Nanobody mutants against a peptide methionine sulfoxide reductase

Target, a peptide methionine sulfoxide reductase from Alphaproteobacteria: MQAFLDRFLALPAGYSEGQYGGRRYGVSVSSSADGRRRKLYAEELGGKDHVSLNLYFLASGKPLLKPCETPQARVIDFVMGFKPAP

Starting nanobody (VHH): QLQLVESGGGLVQPGGSLRLSCEASGSTSGIVYTAWYRQAPGKQRELVAYITIGGNTDYADSVKGRFTISRDNAKNTVYLQMNSLRPEDTAIYYCAALTASRGIISTHWGKGTPVTVSS

Modelled complex:
Amino acid sequence: MQAFLDRFLALPAGYSEGQYGGRRYGVSVSSSADGRRRKLYAEELGGKDHVSLNLYFLASGKPLLKPCETPQARVIDFVMGFKPAP
Amino acid sequence: QLQLVESGGGLVQPGGSLRLSCEASGSTSGIVYTAWYRQAPGKQRELVAYITIGGNTDYADSVKGRFTISRDNAKNTVYLQMNSLRPEDTAIYYCAALTASRGIISTHWGKGTPVTVSS
Repeated sequence: MQAFLDRFLALPAGYSEGQYGGRRYGVSVSSSADGRRRKLYAEELGGKDHVSLNLYFLASGKPLLKPCETPQARVIDFVMGFKPAP
Repeated sequence: QLQLVESGGGLVQPGGSLRLSCEASGSTSGIVYTAWYRQAPGKQRELVAYITIGGNTDYADSVKGRFTISRDNAKNTVYLQMNSLRPEDTAIYYCAALTASRGIISTHWGKGTPVTVSS
């Protein structure tokens, strides 16, 4: 959906920090040179939680979400709930 | 096949309140979040609020403090409580649900419910 894509694509490339569920996370975002693949990896700072996902844009423009170890619903929920540090 | 049906729209005076409902039926288990959008005549559709399956919410700045999104899982229904309504809130309000399955993200839309705020 557009809200998910808007929030995910607005995350800065590279490393940033923020909050999710009242806990601190470090988030790394990278994109392929052609812009058709975007990766996110997040780690809870001082805890054990982590989130990982790949987002691909098919030739049709449709997004394809390929989570690595984290279920699809959880990675989308993370992106929608993550609050970047000011 | 996921179906979303909005209800609760209507005509209300400025300062009044309305409660919109979005009832989901069919294949509801794949929903990750539900959102309310609105579209005023001649304007683009804009996000109003969303609520995720994990309970995270957010709101457009223009409605913060006046609108509240909530969910009743027993009824498969998401609500938008709209208080302190203003003429600029006049729009068709759409419920949208994002589903994720096998790596494909899809958005499902209701048909909309009109809200008119006028004295």

The site on the target combined the N-terminus (Met1 to Phe4, and Arg7), a helix bearing Gln72, Ala73, Ile76, Asp77 and Met80, and a strand around Leu65. It presented a nonpolar patch, with charges at Arg7 and Asp77, to all three CDR loops of the binder. Numbering is sequential along each chain and follows no antibody scheme. All structures and outcomes here were computed, and none was verified by measurement.

1. Binder Gly54 to Lys, in CDR2. The glycine had hydrogen-bonded through its backbone to target Asp77. The mutant ranked higher than the starting design and became the parent sequence, the basis for subsequent mutations. Lysine lay against Asp77 and formed a salt bridge with it, so the gain probably came from supplying a side chain that could reach this residue.

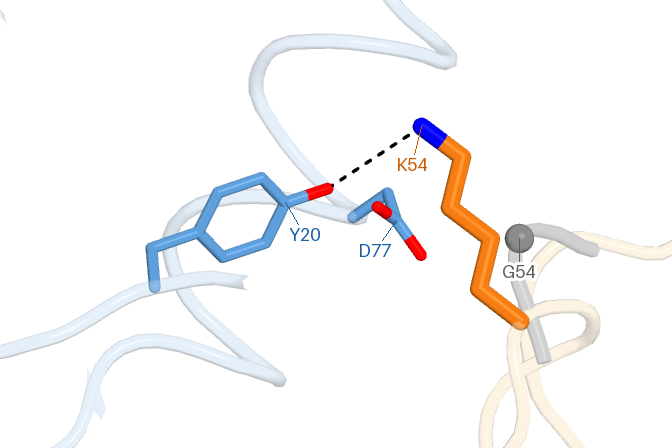
Gly54 to Lys near target Tyr20 and Asp77, with the old side chain gray, the new one orange and target residues blue. Only one of the repeated predictions is pictured each time, with dashes for its possible hydrogen bonds; the text counts only contacts that most of the models share.

2. Binder Ile105 to Leu, in CDR3. Isoleucine had touched target Met1, Leu65, Gln72 and Ile76. The mutation was a predicted loss and was dropped. Leucine kept Leu65 but exchanged the other partners for Phe4 and Pro63. Since the isomers are similarly hydrophobic, the position of the branch in the side chain may have mattered.

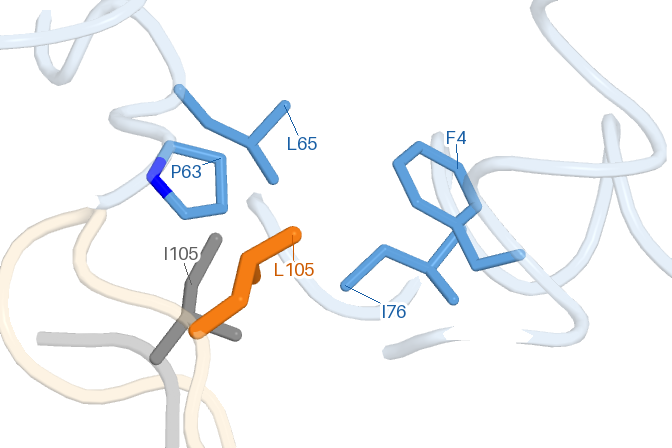
Ile105 to Leu, with the old binder laid onto the new pose, near target Phe4, Pro63, Leu65 and Ile76.

3. Binder Thr107 to Met, in CDR3. Threonine had hydrogen-bonded to the backbone of target Met1. This mutant scored far below the parent sequence. The new methionine only grazed Met1; lacking a hydroxyl, it apparently gave up a polar contact and found little packing in return.

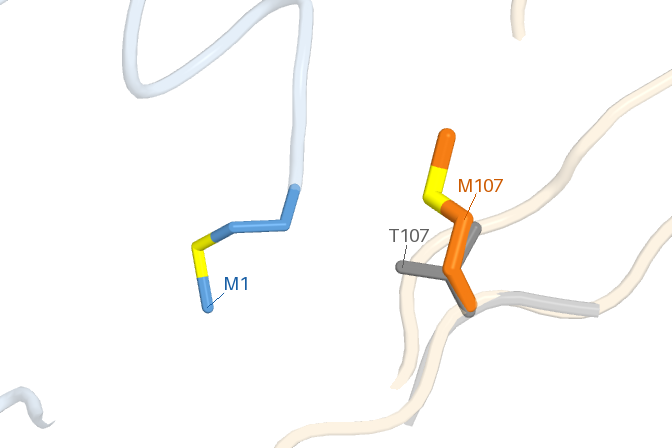
Thr107 to Met beside target Met1.

4. Binder Tyr50 to Asp, in CDR2. Tyrosine had rested against target Arg7 and Met80, hydrogen-bonding to Arg7 and to the Met80 backbone. Predicted affinity was much lower. The mutant could not be placed reliably on the target, leaving its contacts unknown. Although an acid can pair with arginine, aspartate was probably too short and polar to replace the ring.

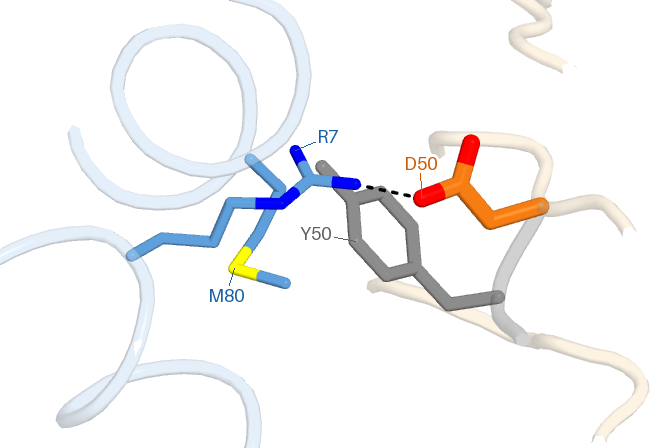
Tyr50 to Asp with target Arg7 and Met80.

5. Binder Val32 to Met, in CDR1. Valine had sat against Ala73, Ile76 and Asp77 on the target helix. The mutation was predicted to be tolerated, and the parent sequence stayed as it was. Methionine retained Ala73 and Ile76 but lost Asp77, while hydrogen bonds appeared elsewhere without a net benefit. Either nonpolar side chain seemed able to cover this part of the helix.

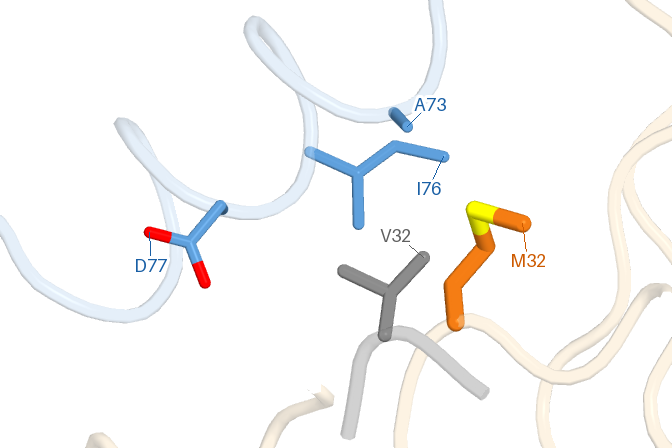
Val32 to Met with target Ala73, Ile76 and Asp77.

6. Binder Tyr33 to Met, in CDR1. Tyrosine had contacted target Ala3, Phe4, Ile76 and Met80 and hydrogen-bonded to the backbones of Met1 and Phe4. A large predicted loss followed. No dependable arrangement of the complex emerged, which suggested that a flexible nonpolar chain could not bridge the target's N-terminus and helix as tyrosine had.

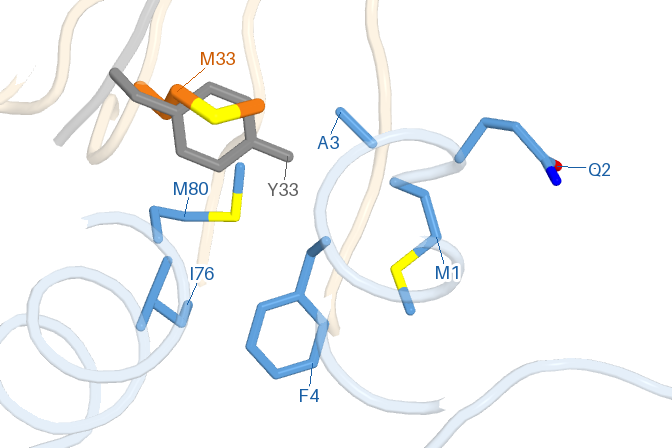
Tyr33 to Met among target Met1, Ala3, Phe4, Ile76 and Met80.

7. Binder Asn56 to Ser, in CDR2. Asparagine had leaned on target Gly81. The mutant ranked about level with the parent sequence and was not kept. Serine made only glancing contact with Met80 and Gly81, so the asparagine's packing probably contributed little.

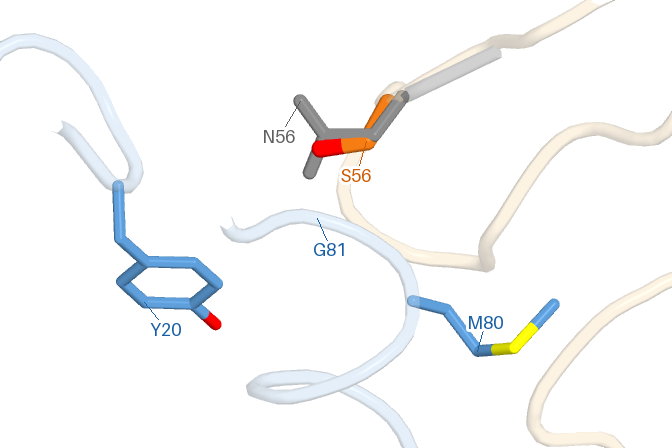
Asn56 to Ser near target Tyr20, Met80 and Gly81.

8. Binder Tyr33 to Phe. The tyrosine had bonded to the target backbone at Met1 and Phe4 while nestling among Ala3, Phe4, Ile76 and Met80. The mutant scored below the parent sequence. Phenylalanine still touched Ala3, Ile76 and Met80, but the hydrogen bonds and the Phe4 contact disappeared. These side chains differ only by a hydroxyl, which likely tied the ring to the target's N-terminus.

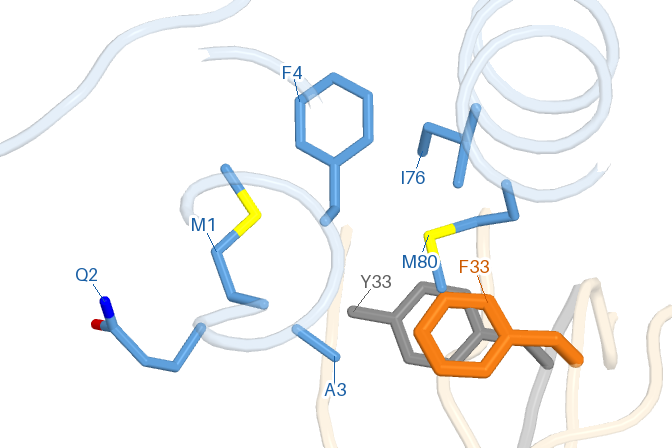
Tyr33 to Phe among target Met1, Ala3, Phe4, Ile76 and Met80.

9. Binder Ile105 to Tyr. Isoleucine had been in contact with target Met1, Leu65, Gln72 and Ile76. The mutation was predicted to be damaging. Tyrosine reached the same residues, although binder Tyr50 lost its packing against target Arg7. The local contacts did not explain the result.

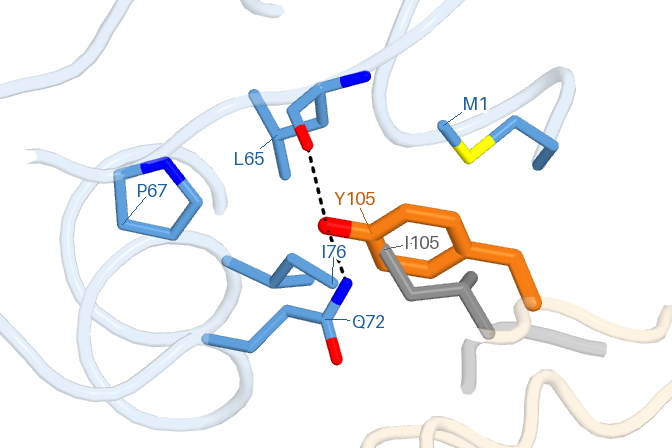
Ile105 to Tyr with target Met1, Leu65, Gln72 and Ile76.

10. Binder Ala100 to Val, in CDR3. Alanine had touched target Ala73. The mutant scored above the parent sequence and replaced it. Valine spread across Gln72, Ala73 and Ile76, and binder Gly103 gained a backbone-to-backbone hydrogen bond with target Leu65. Binder Ile105 meanwhile traded target Met1 and Ile76 for Phe4. The added methyl groups likely filled space against the helix and helped seat the loop.

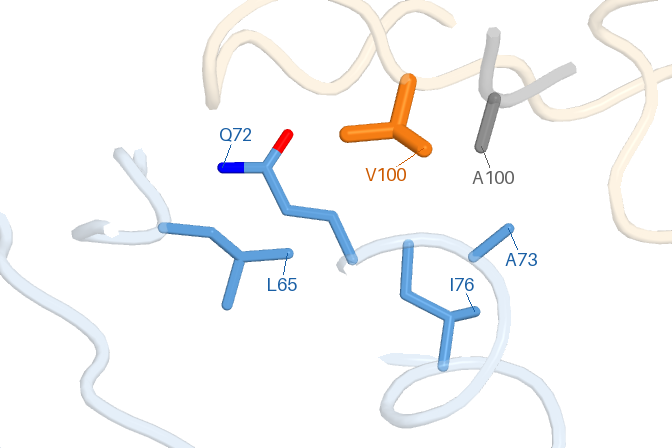
Ala100 to Val with target Leu65, Gln72, Ala73 and Ile76.

11. Binder Ile105 to Tyr, now alongside Val100. Here isoleucine had lain against target Phe4 and Leu65. The mutant ranked far lower than the parent sequence. Tyrosine instead touched Met1 and hydrogen-bonded to the Pro63 backbone. Binder Gly103 lost its bonds to target Leu65 and Gln72, and binder Val100 left target Ile76, suggesting that the bulky ring had displaced CDR3.

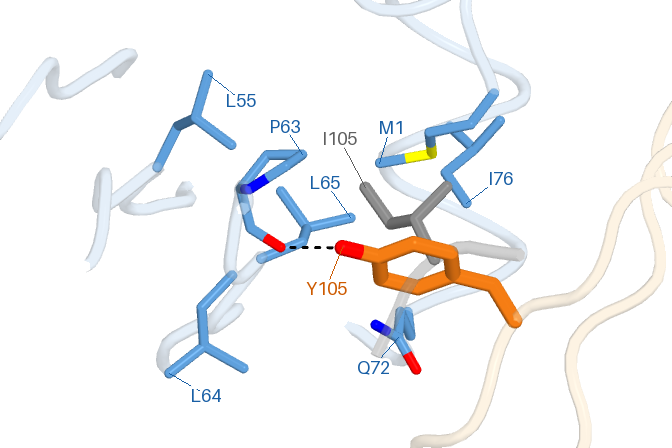
Ile105 to Tyr near target Met1, Pro63, Leu65, Gln72 and Ile76.

12. Binder Tyr33 to Lys. Tyrosine had occupied the space between target Ala3, Phe4, Ile76 and Met80, with a hydrogen bond to the Phe4 backbone. The mutation was predicted to be severely damaging. The modelled placement was too uncertain to assign contacts, but removing the ring and bringing a charge into nonpolar surroundings were both plausible costs.

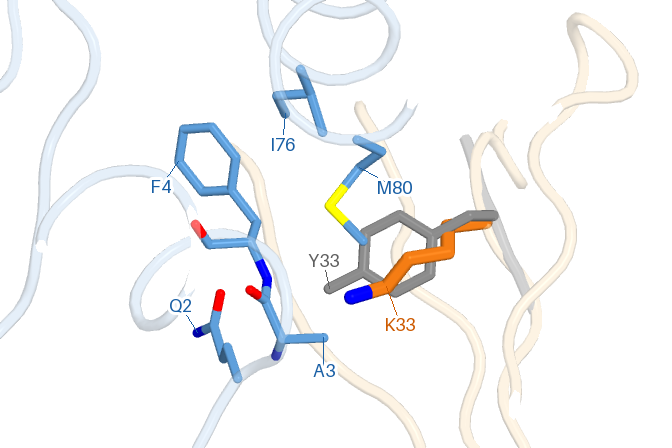
Tyr33 to Lys, with the mutant laid onto the earlier design's pose, near target Ala3, Phe4, Ile76 and Met80.

13. Binder Tyr33 to Val. Tyrosine's partners on the target were again Ala3, Phe4, Ile76 and Met80. Predicted affinity was lower. Valine reached only Met80, and binder framework residues Tyr37 and Leu47 lost contact with target Ala3. New hydrogen bonds from the CDR2 backbone to target Asp77 did not compensate. Valine was probably too short to hold the target's N-terminal segment.

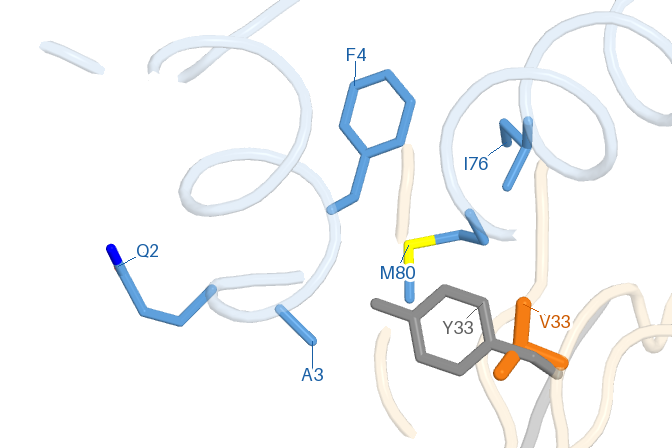
Tyr33 to Val among target Ala3, Phe4, Ile76 and Met80.

14. Binder Lys54 to Gln. In this parent sequence, lysine had rested against target Asp77 without the earlier salt bridge. The ranking was essentially unchanged, and lysine was retained. Glutamine made the same contact, implying that a side chain able to meet Asp77 mattered more than a positive charge.

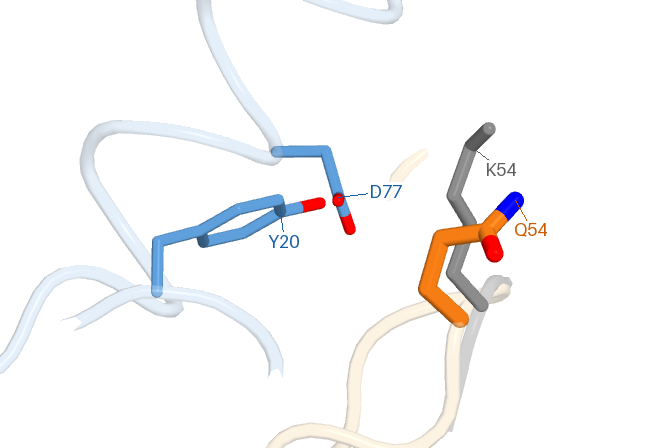
Lys54 to Gln near target Tyr20 and Asp77.

15. Binder Arg102 to Gly, in CDR3. Arginine had lightly brushed target Leu64 and Gln72. Neither a gain nor a loss was predicted, and the mutation was not carried forward. Glycine was just as marginally engaged with those residues, so the long charged side chain appeared dispensable.

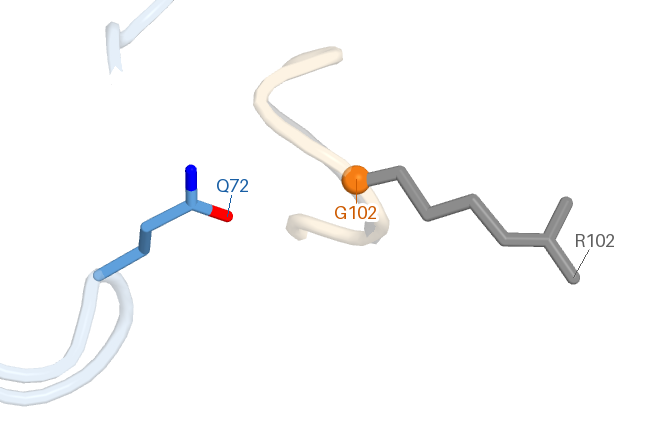
Arg102 to Gly beside target Gln72.

16. Binder Ser106 to Tyr, in CDR3. Serine had made no consistent contact with the target. The mutation was predicted to be advantageous and joined the parent sequence. Tyrosine found no lasting partner on the target either, so the contacts did not explain the gain. An effect on loop conformation was possible but unproven.

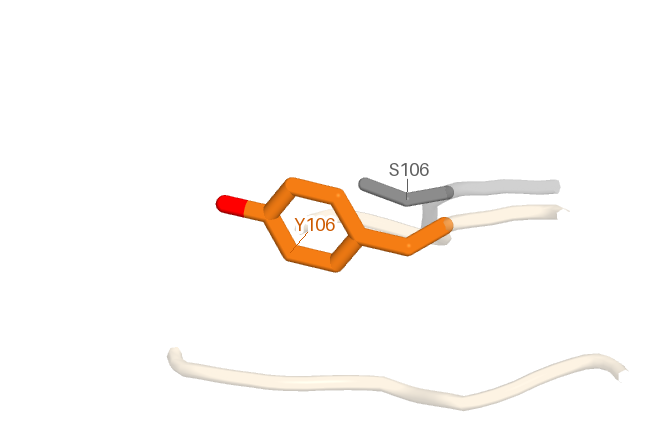
Ser106 to Tyr, with no target residue close enough to be drawn.

17. Binder Asn56 to Lys. Asparagine had remained against target Gly81. This mutant ranked far lower than the parent sequence. Lysine formed a salt bridge with target Asp77, and binder Asp58 gained one with target Lys83. However, binder Tyr50 lost its hydrogen bond to target Arg7, and binder Val32 and Tyr33 parted from target Asp77 and Ala3, respectively. The new charge pairs may have pulled the binder away from more valuable contacts.

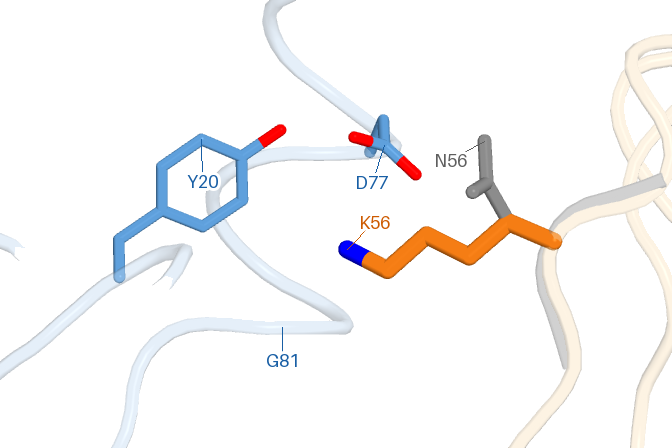
Asn56 to Lys, with the old binder laid onto the new pose, near target Tyr20, Asp77 and Gly81.

18. Binder Ile105 to Phe. Isoleucine had by then been touching target Gln2, Phe4 and Leu65. The result was a predicted loss. Phenylalanine reached Phe4, Leu55, Pro63, Leu65 and Ile76, but binder Val32 lost target Asp77 and binder Val100 lost target Ala73. Accommodating the ring probably loosened the fit along the helix.

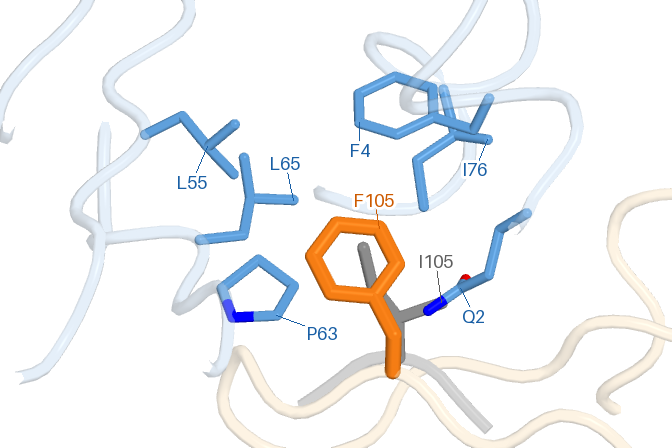
Ile105 to Phe with target Gln2, Phe4, Leu55, Pro63, Leu65 and Ile76.

19. Binder Tyr33 to Phe, now with Val100 and Tyr106 present. Tyrosine had contacted target Ala3, Phe4, Ile76 and Met80 and bonded to the Phe4 backbone. Predicted affinity was much lower. Phenylalanine lost both interactions with Phe4 while keeping the rest, and binder Val32 and Val100 lost target Asp77 and Ala73, respectively. The hydroxyl again appeared to help position the binder.

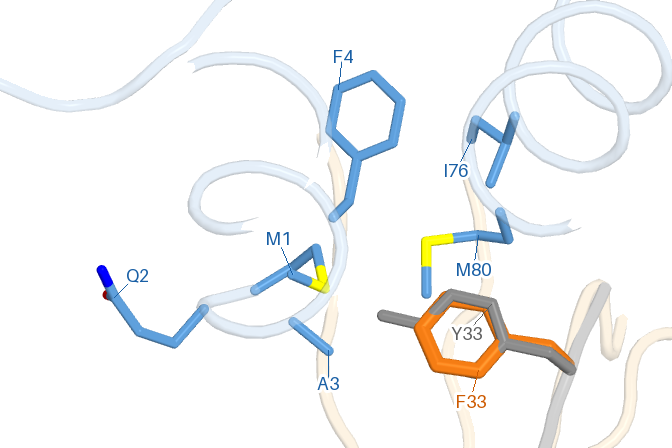
Tyr33 to Phe near target Ala3, Phe4, Ile76 and Met80.

The best design carried Gly54 to Lys, Ala100 to Val and Ser106 to Tyr. It ranked far higher than the starting nanobody, and its interface was predicted with confidence.

Final sequence: QLQLVESGGGLVQPGGSLRLSCEASGSTSGIVYTAWYRQAPGKQRELVAYITIKGNTDYADSVKGRFTISRDNAKNTVYLQMNSLRPEDTAIYYCAALTVSRGIIYTHWGKGTPVTVSS

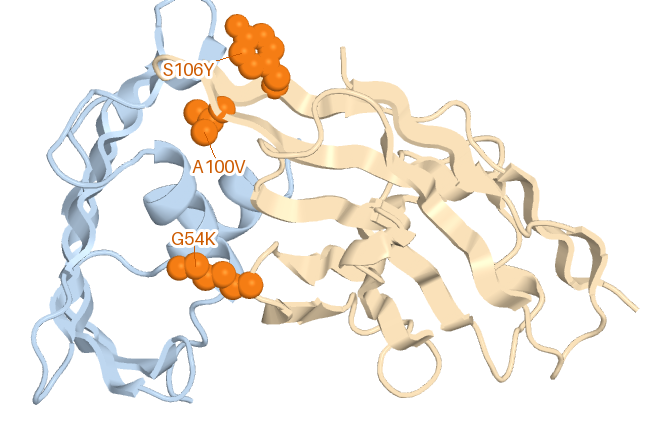
The whole final complex, with the target pale blue, the binder pale orange and side chains that differ from the start as orange spheres.

Against this target, the predictions favored a binder anchored by tyrosines that combined packing with hydrogen bonding. Binder Tyr33 joined the target's Phe4 backbone to the nonpolar surface at Ile76 and Met80, while binder Tyr50 engaged target Arg7 and Met80. In CDR3, they favored compact, beta-branched side chains: Val100 against the target helix, Ile105 by target Phe4 and Leu65, and Thr107 rather than methionine near the target's N-terminus. Tyrosine was preferred to serine at binder position 106, for unclear reasons.

Binder position 54 was served by a side chain reaching target Asp77, whether lysine or glutamine. There was also latitude for methionine at binder position 32, serine at 56 and glycine at 102. The predictions argued against replacing either anchoring tyrosine, putting leucine or an aromatic ring at 105, or introducing lysine at 56. Added contacts, including salt bridges, tended not to help when they came at the expense of the existing fit.